Biochemist: The site on the bacterial addiction module toxin RelE mixes charged side chains with exposed hydrophobic and aromatic ones. How does a small helical protein satisfy the charges while covering the greasy parts?

The target sequence is MSRRIVFRPEAEDDVLEVRQWYESRRAGLGNEFGQAVDALMTRIGANPFLFQRVHLETRRAVLSDFPYAIYFRPTDDEIVVLAVHGRQDPSRWRTRA

The starting 63-residue minibinder is MTPREARDIADKAIYHIILIMPYQDWLENEPGSEDADMVRRKLRRSQRKAAEYQRIVDAYKAQ

In silico complex, binder last:
């Protein structure tokens, strides 16, 4: 049995902003980012407690193909996604990719 | 303020709290970059927002 995935508005905005940035770089790249987020959310849903806590009950999962992490809190019924944030300021990461 | 609204404020505090370490790490690694002043401002803003939201939550819990 898996928990429901619930995105906080801040996290939805995070994903939209990053998707829009990647799409402006290359058509389809925003969709690739979205697919990477979805794939990681599937892994989180399967085993949320395998990901280390970074603050109280908030845990951090790192995307393998993009320099971003998903911050989430598991509850009994839900995975609450609190933020999607880069390990660096998103305006700067593109010079390293 | 309802318990749902208090949870919402607490999650906003957490949103800003988790930004603090990435900004601190960025400044530690690139302290002389031309963007460092902007990142210092973002760091201070997130610290202020986290504290502001946390005070609201603490006041609610003290009722």
């Amino acid at each position: 049995m898996s928990r429901r995935i619930v995105f906080r508005p801040e996290a939805e905005d995070d994903v939209l902003e990053v998707r829009q940035w990647y799409e402006s770089r290359r058509a389809g790249l925003g969709n690739e980012f979205g697919q990477a987020v979805d794939a990681l959310m599937t892994r989180i849903g399967a085993n949320p407690f395998l990901f280390q806590r970074v603050h109280l009950e908030t845990r951090r999962a790192v995307l393998s193909d993009f320099p971003y992490a998903i911050y989430f809190r598991p509850t009994d019924d839900e995975i609450v996604v609190l933020a999607v944030h880069g390990r660096q300021d998103p305006s700067r990461w593109r010079t390293r990719a | 303020m309802t318990p749902r609204e208090a949870r919402d404020i607490a999650d906003k505090a957490i949103y800003h709290i988790i930004l603090i370490m990435p900004y601190q790490d960025w400044l530690e690694n690139e302290p002389g970059s031309e963007d460092a002043d902007m990142v210092r401002r973002k760091l201070r803003r997130s610290q202020r927002k986290a504290a502001e939201y946390q005070r609201i939550v603490d006041a609610y819990k003290a009722q």

Structural biologist: Every structure and binding outcome here is computed, not measured. In the starting model, the binder's first helix lies across the target's strands and nearby loops. We compare each mutant with the reference, the best design up to that point.

Biochemist: What does D11A+K42A do to recognition of the target?

Structural biologist: Predicted recognition suffers greatly, and no reliable bound structure emerges. Binder D11 forms salt bridges with target R8 and R73 and rests against L82, whereas K42, in the second helix, has no lasting contact. Losing the carboxylate is the likelier cause, though the changes come together.

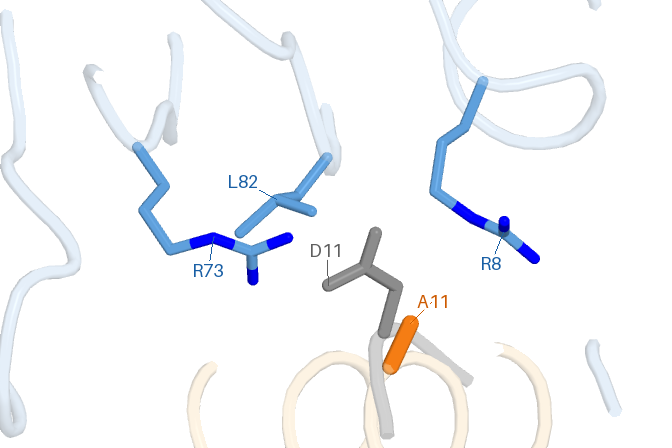
D11A beside target R8, R73 and L82, with the old side chain gray, the new one orange and target residues blue. In every panel, a dashed line is a polar contact in that particular model; a bond that most other predictions lack is treated as absent in the text.

Biochemist: Does P22M+D35H bind more tightly than the reference?

Structural biologist: Yes, far more tightly in the prediction, so it becomes the reference. Binder M22 keeps proline's contact with target H85 and also reaches W93. In the second helix, H35 meets target P90, where aspartate had no steady partner, and binder Y15 gains a hydrogen bond to target H85. Broader coverage plausibly helps, and removing proline may also suit the first helix.

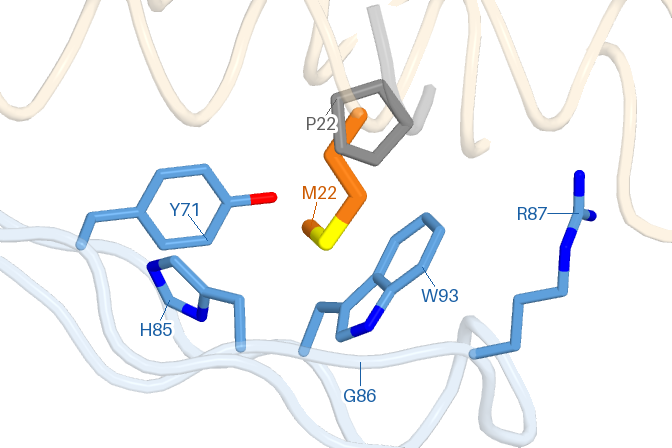
P22M with target Y71, H85 and W93.

Biochemist: How does Y15R+R45K compare in affinity?

Structural biologist: It falls short of the reference in predicted affinity. Binder Y15 lies against target E10, D14 and A83 and hydrogen-bonds to D14, H85 and R96. Arginine makes a salt bridge with that D14, but gives up A83 and H85 and brings positive charge near R96. Binder K45 also loses the contacts R45 had with target T95 and R96, so either change could contribute.

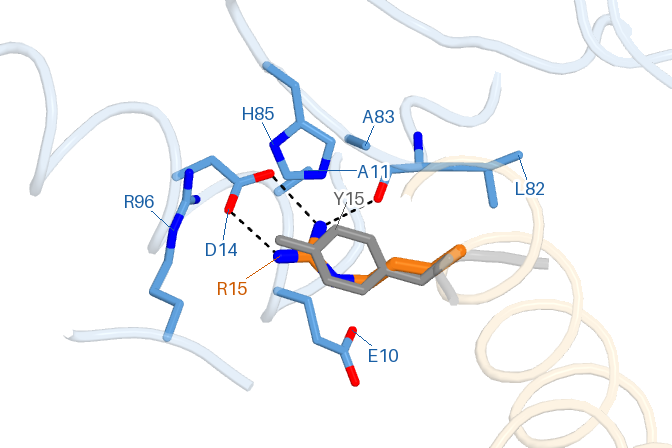
Y15R with target E10, D14, A83, H85 and R96.

Biochemist: Is I17V+R45A worse at binding?

Structural biologist: No, it is predicted to be about equivalent, and the reference stays. The smaller valine still touches target H55. Alanine drops binder R45's contacts at no evident cost, which suggests they are dispensable and points to Y15R as the previous mutant's problem.

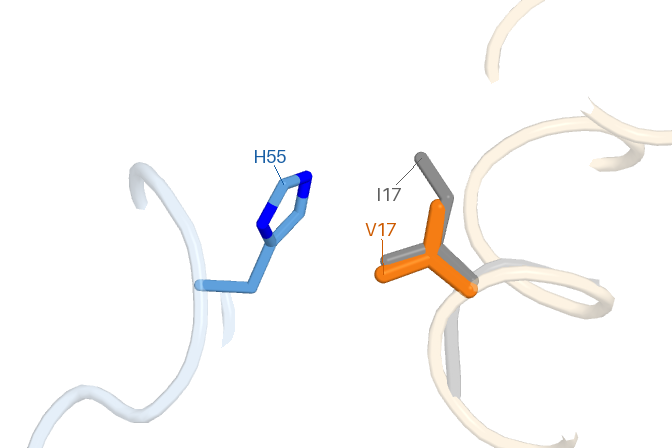
I17V next to target H55.

Biochemist: Does K12R+I14D bind more tightly or more loosely?

Structural biologist: More loosely, by the prediction. Binder I14 only grazes target T58, R73 and L82. Aspartate there gains a salt bridge with R73, while binder R12 sits near target R8, a like charge. That repulsion, or the cost of stripping water from a carboxylate, may outweigh the new pairing.

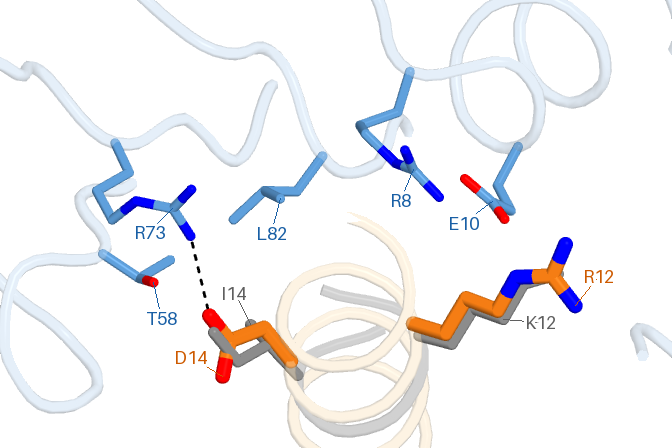
I14D and K12R with target R8, E10, T58, R73 and L82.

Biochemist: Does D11K+I18L leave the target more firmly bound?

Structural biologist: No, far less firmly in the model, which finds no dependable pose. Lysine puts positive charge where the binder's aspartate paired with target R73. Leucine reshapes the side chain that fits against target Y71 and A83. I suspect the charge reversal, but cannot separate the two.

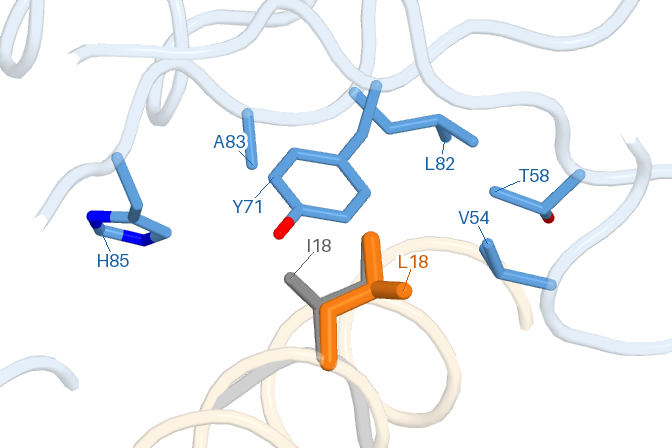
I18L laid onto the earlier design's pose, with target Y71, L82 and A83.

Biochemist: How does R7E+D11Y affect recognition?

Structural biologist: Predicted recognition suffers. Binder E7 removes a positive charge near target R73 but finds no steady partner. Y11 lies against target R8, V80 and L82, without the salt bridge to R73. Extra nonpolar contact apparently does not replace that charge pairing.

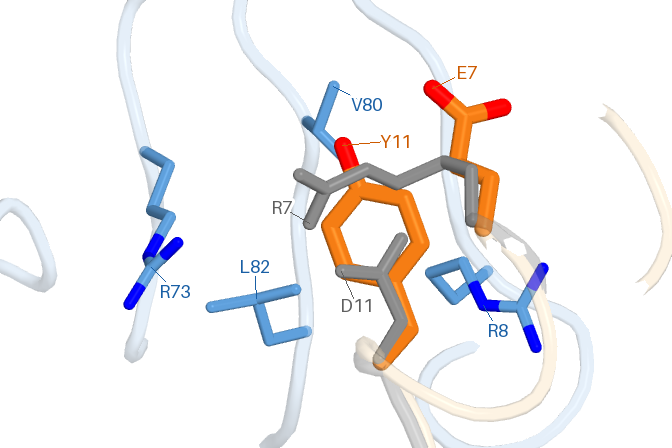
D11Y and R7E with target R8, R73, V80 and L82.

Biochemist: Is Y15R+H35D a tighter binder than the reference?

Structural biologist: No, it is expected to bind less tightly. Binder R15 again pairs with target D14 while giving up A83 and H85, and binder I18 again loses A83. The restored D35 still touches target P90. Both Y15R mutants slip, suggesting that the tyrosine ring fits here in a way arginine cannot match.

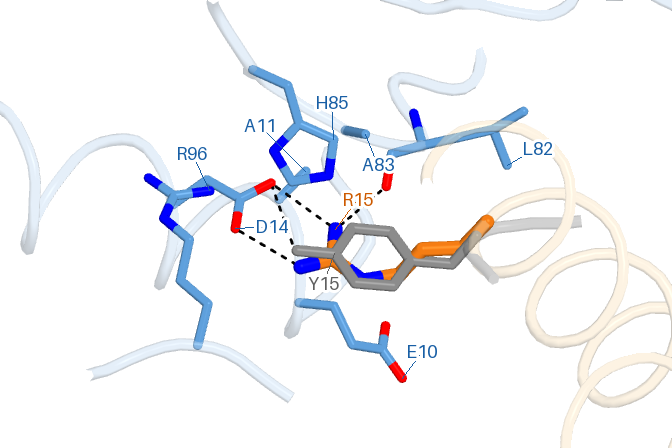
Y15R with target E10, D14, L82, A83 and H85.

Biochemist: Where does I14Y+H35L stand in affinity?

Structural biologist: Far short of the reference in the prediction, with no convincing complex. Tyrosine may be too large for the binder's position 14, near target T58, R73 and L82, while leucine replaces the histidine touching target P90. Without a trustworthy pose, crowding is only a guess.

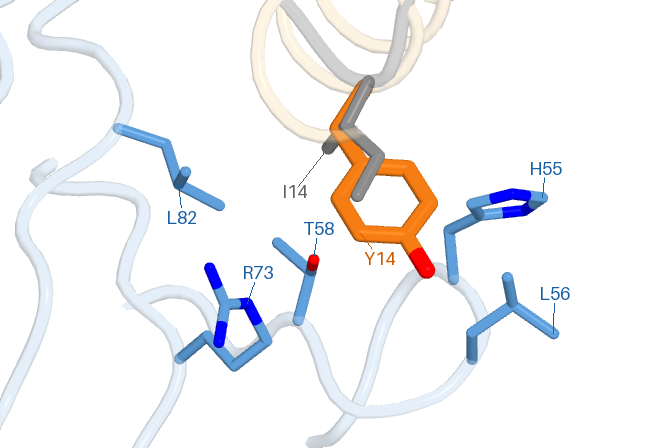
I14Y with target H55, T58, R73 and L82.

Biochemist: Is D11F+L19I worse at binding?

Structural biologist: Yes, it is predicted to be much worse. Like tyrosine, binder F11 covers target R8, V80 and L82 but cannot form the R73 salt bridge. Binder I19 keeps leucine's contact with target H85, and binder R7 picks up a salt bridge with target E78. The missing carboxylate again seems important, though the contacts do not explain why this loss is larger.

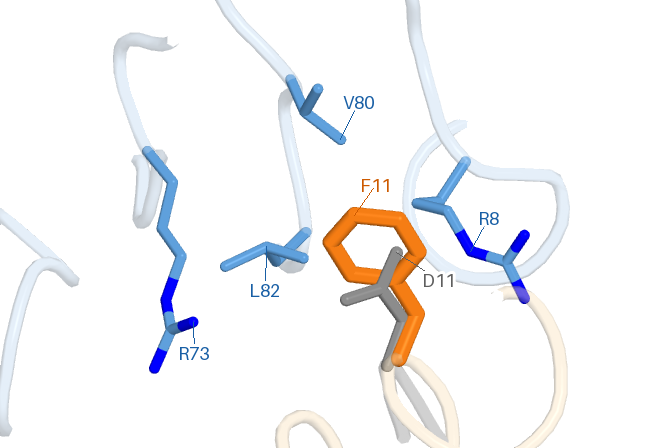
D11F with target R8, R73, V80 and L82.

Biochemist: Does M22N+W26F tighten or loosen binding?

Structural biologist: It tightens predicted binding, and this mutant becomes the reference. Binder N22 gives up target W93 but keeps H85 and adds a hydrogen bond to Y71. F26 covers target P90 and W93, as tryptophan did. Binder Y15 loses its hold on target H85, so the new hydrogen bond or the smaller ring presumably more than compensates.

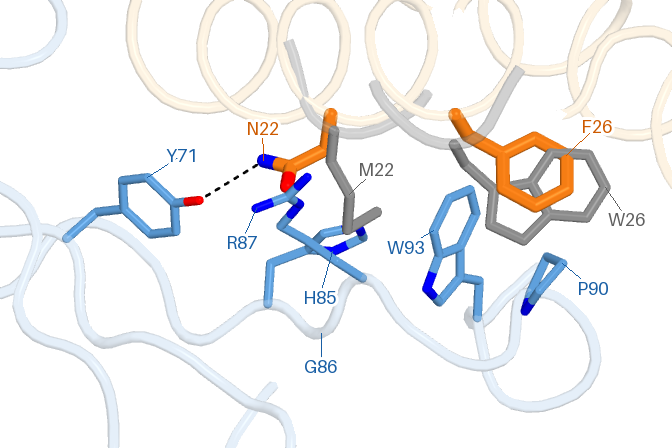
M22N and W26F with target Y71, H85, P90 and W93.

Biochemist: Is the target held more firmly with I14W+D25T?

Structural biologist: No, much less firmly in the model. Binder W14 reaches target H55 and L56, while binder I17 loses H55 and M21 loses target V54, as though the large ring displaces its neighbours. Threonine also removes binder D25's salt bridge with target R87. Both changes could be costly.

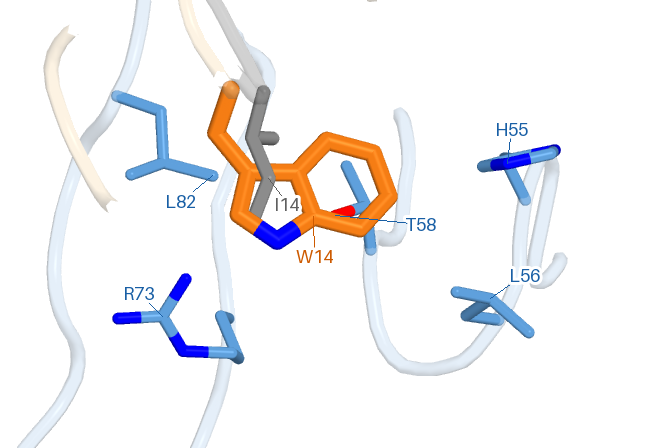
I14W with target H55, L56, T58, R73 and L82.

Biochemist: What happens to recognition with I18F+N29Q?

Structural biologist: It suffers badly in the prediction. Binder I18 fits against target Y71 and A83. Phenylalanine keeps Y71 but trades A83 for V54, H55 and T58, while binder M21 loses target V54 and N22 loses H85. Position 29 hardly reaches the target with either side chain, so I suspect the ring disturbs the helix's seating.

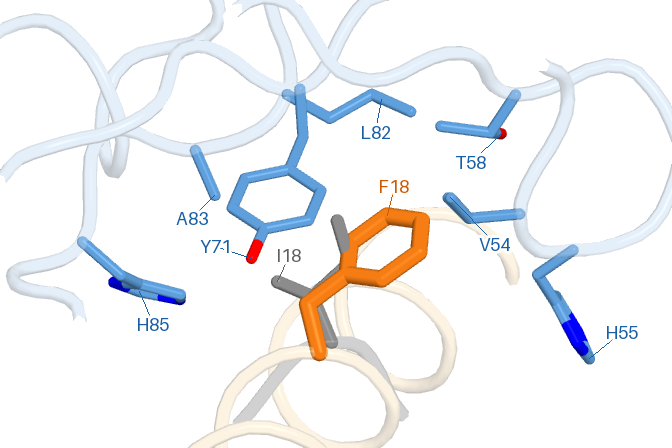
I18F with target V54, H55, T58, Y71 and A83.

Biochemist: Does K12Y+H35V bind more tightly?

Structural biologist: No, less tightly according to the model. In this reference, binder K12 makes a salt bridge with target E10, despite lying near R8. Tyrosine touches E10 but cannot pair with its charge. Binder V35 contacts target W93 instead of P90, and M21 loses target V54. Any of these could account for the decline.

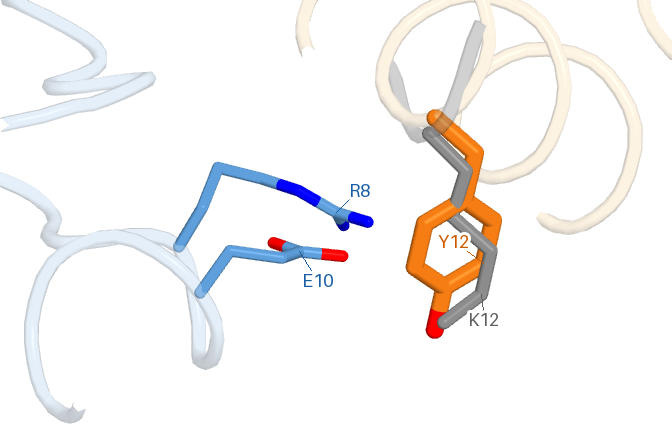
K12Y with target R8 and E10.

Biochemist: How does the affinity of I17Y+I18F compare?

Structural biologist: Its computed affinity falls far short of the reference. Binder Y17 retains target H55, but F18 again leaves A83 for V54, H55 and T58. Binder M21 loses target V54, and N22 loses its hydrogen bond to Y71. The repeat strengthens the inference that a ring at 18 disrupts neighbouring contacts.

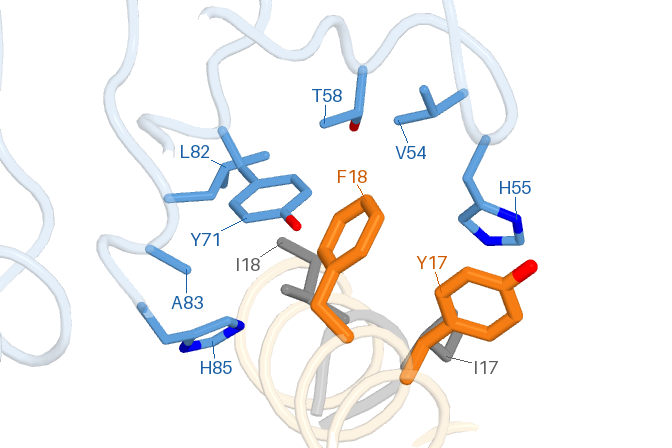
I18F and I17Y with target V54, H55, T58, Y71 and A83.

Biochemist: Is I14T+E28Q a worse binder?

Structural biologist: No, it is about equivalent in the prediction, and we keep the reference. Threonine, compact and branched like isoleucine, only brushes target H55, T58 and L82. Neither residue at binder position 28 has a steady contact. Binder K12's salt bridge with target E10 disappears, along with its closeness to R8, so that bridge may be worth little overall.

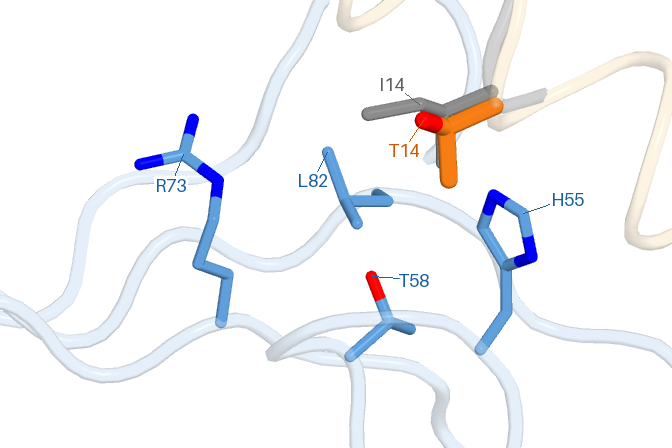
I14T with target H55, T58, R73 and L82.

Biochemist: Is binding tighter or looser with D11Y+I18Y?

Structural biologist: Far looser in the prediction, and no credible pose is found. The binder loses the carboxylate that pairs with target R8 and R73, and gains a ring where isoleucine fitted against Y71 and A83. Both fit the earlier patterns, though their shares are unknown.

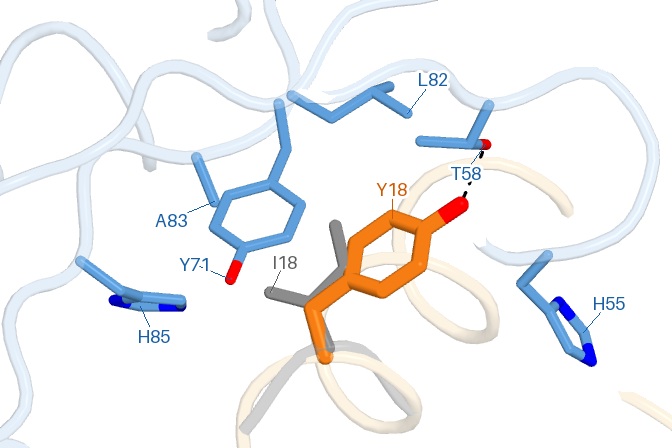
I18Y with target H55, T58, Y71 and A83.

Biochemist: Does N22Y+M38Y hold the target more firmly?

Structural biologist: No, less firmly in the model. Binder Y22 touches target G86, abandoning the Y71 hydrogen bond and the H85 contact. In the second helix, Y38 trades methionine's contact with target P90 for W93 and R94, including a hydrogen bond to the W93 backbone. Those gains apparently do not cover the losses, which also include binder M21's contact with target V54.

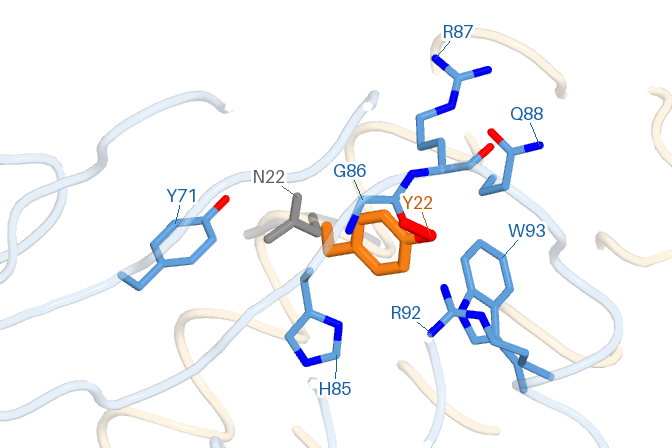
N22Y with target Y71, H85, G86 and W93.

Biochemist: Which design comes out best, and what does this target want?

Structural biologist: The best carries P22N+W26F+D35H relative to the start. It is predicted to bind far better, with a confidently modelled interface.

Its sequence is MTPREARDIADKAIYHIILIMNYQDFLENEPGSEHADMVRRKLRRSQRKAAEYQRIVDAYKAQ

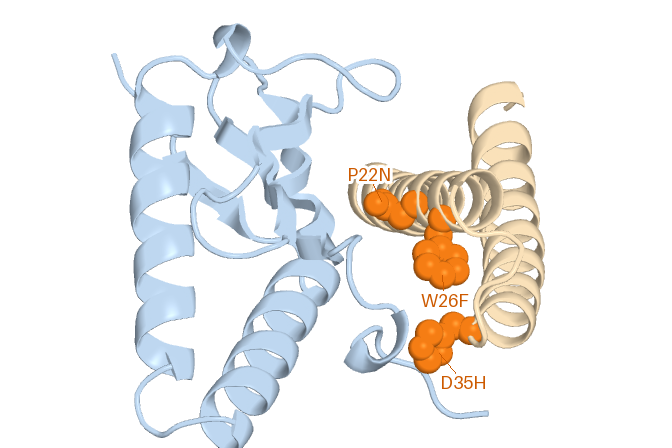
The final complex, with the target pale blue, the binder pale orange and side chains that differ from the start as orange spheres.

Structural biologist: The predictions favor a first helix carrying aspartate at 11 for target R8 and R73, tyrosine at 15 for E10, D14 and A83, and isoleucine at 18 for Y71 and A83. Binder D8 and D25 add salt bridges to target R8 and R87. At 22 they favor asparagine, which hydrogen-bonds to target Y71 beside H85. Binder F26, H35 and M38 cover target P90, with F26 also meeting W93. These preferences come from paired changes, so individual credit remains uncertain.

The binder's positions 17, 28 and 45 appear tolerant of the modest or smaller replacements seen with unchanged predicted binding, and 14 accepts a compact threonine. The predictions argue against losing the negative charge at 11, putting arginine at 15, or placing aromatic rings at 14 or 18, where added contact seems to come at the expense of fit.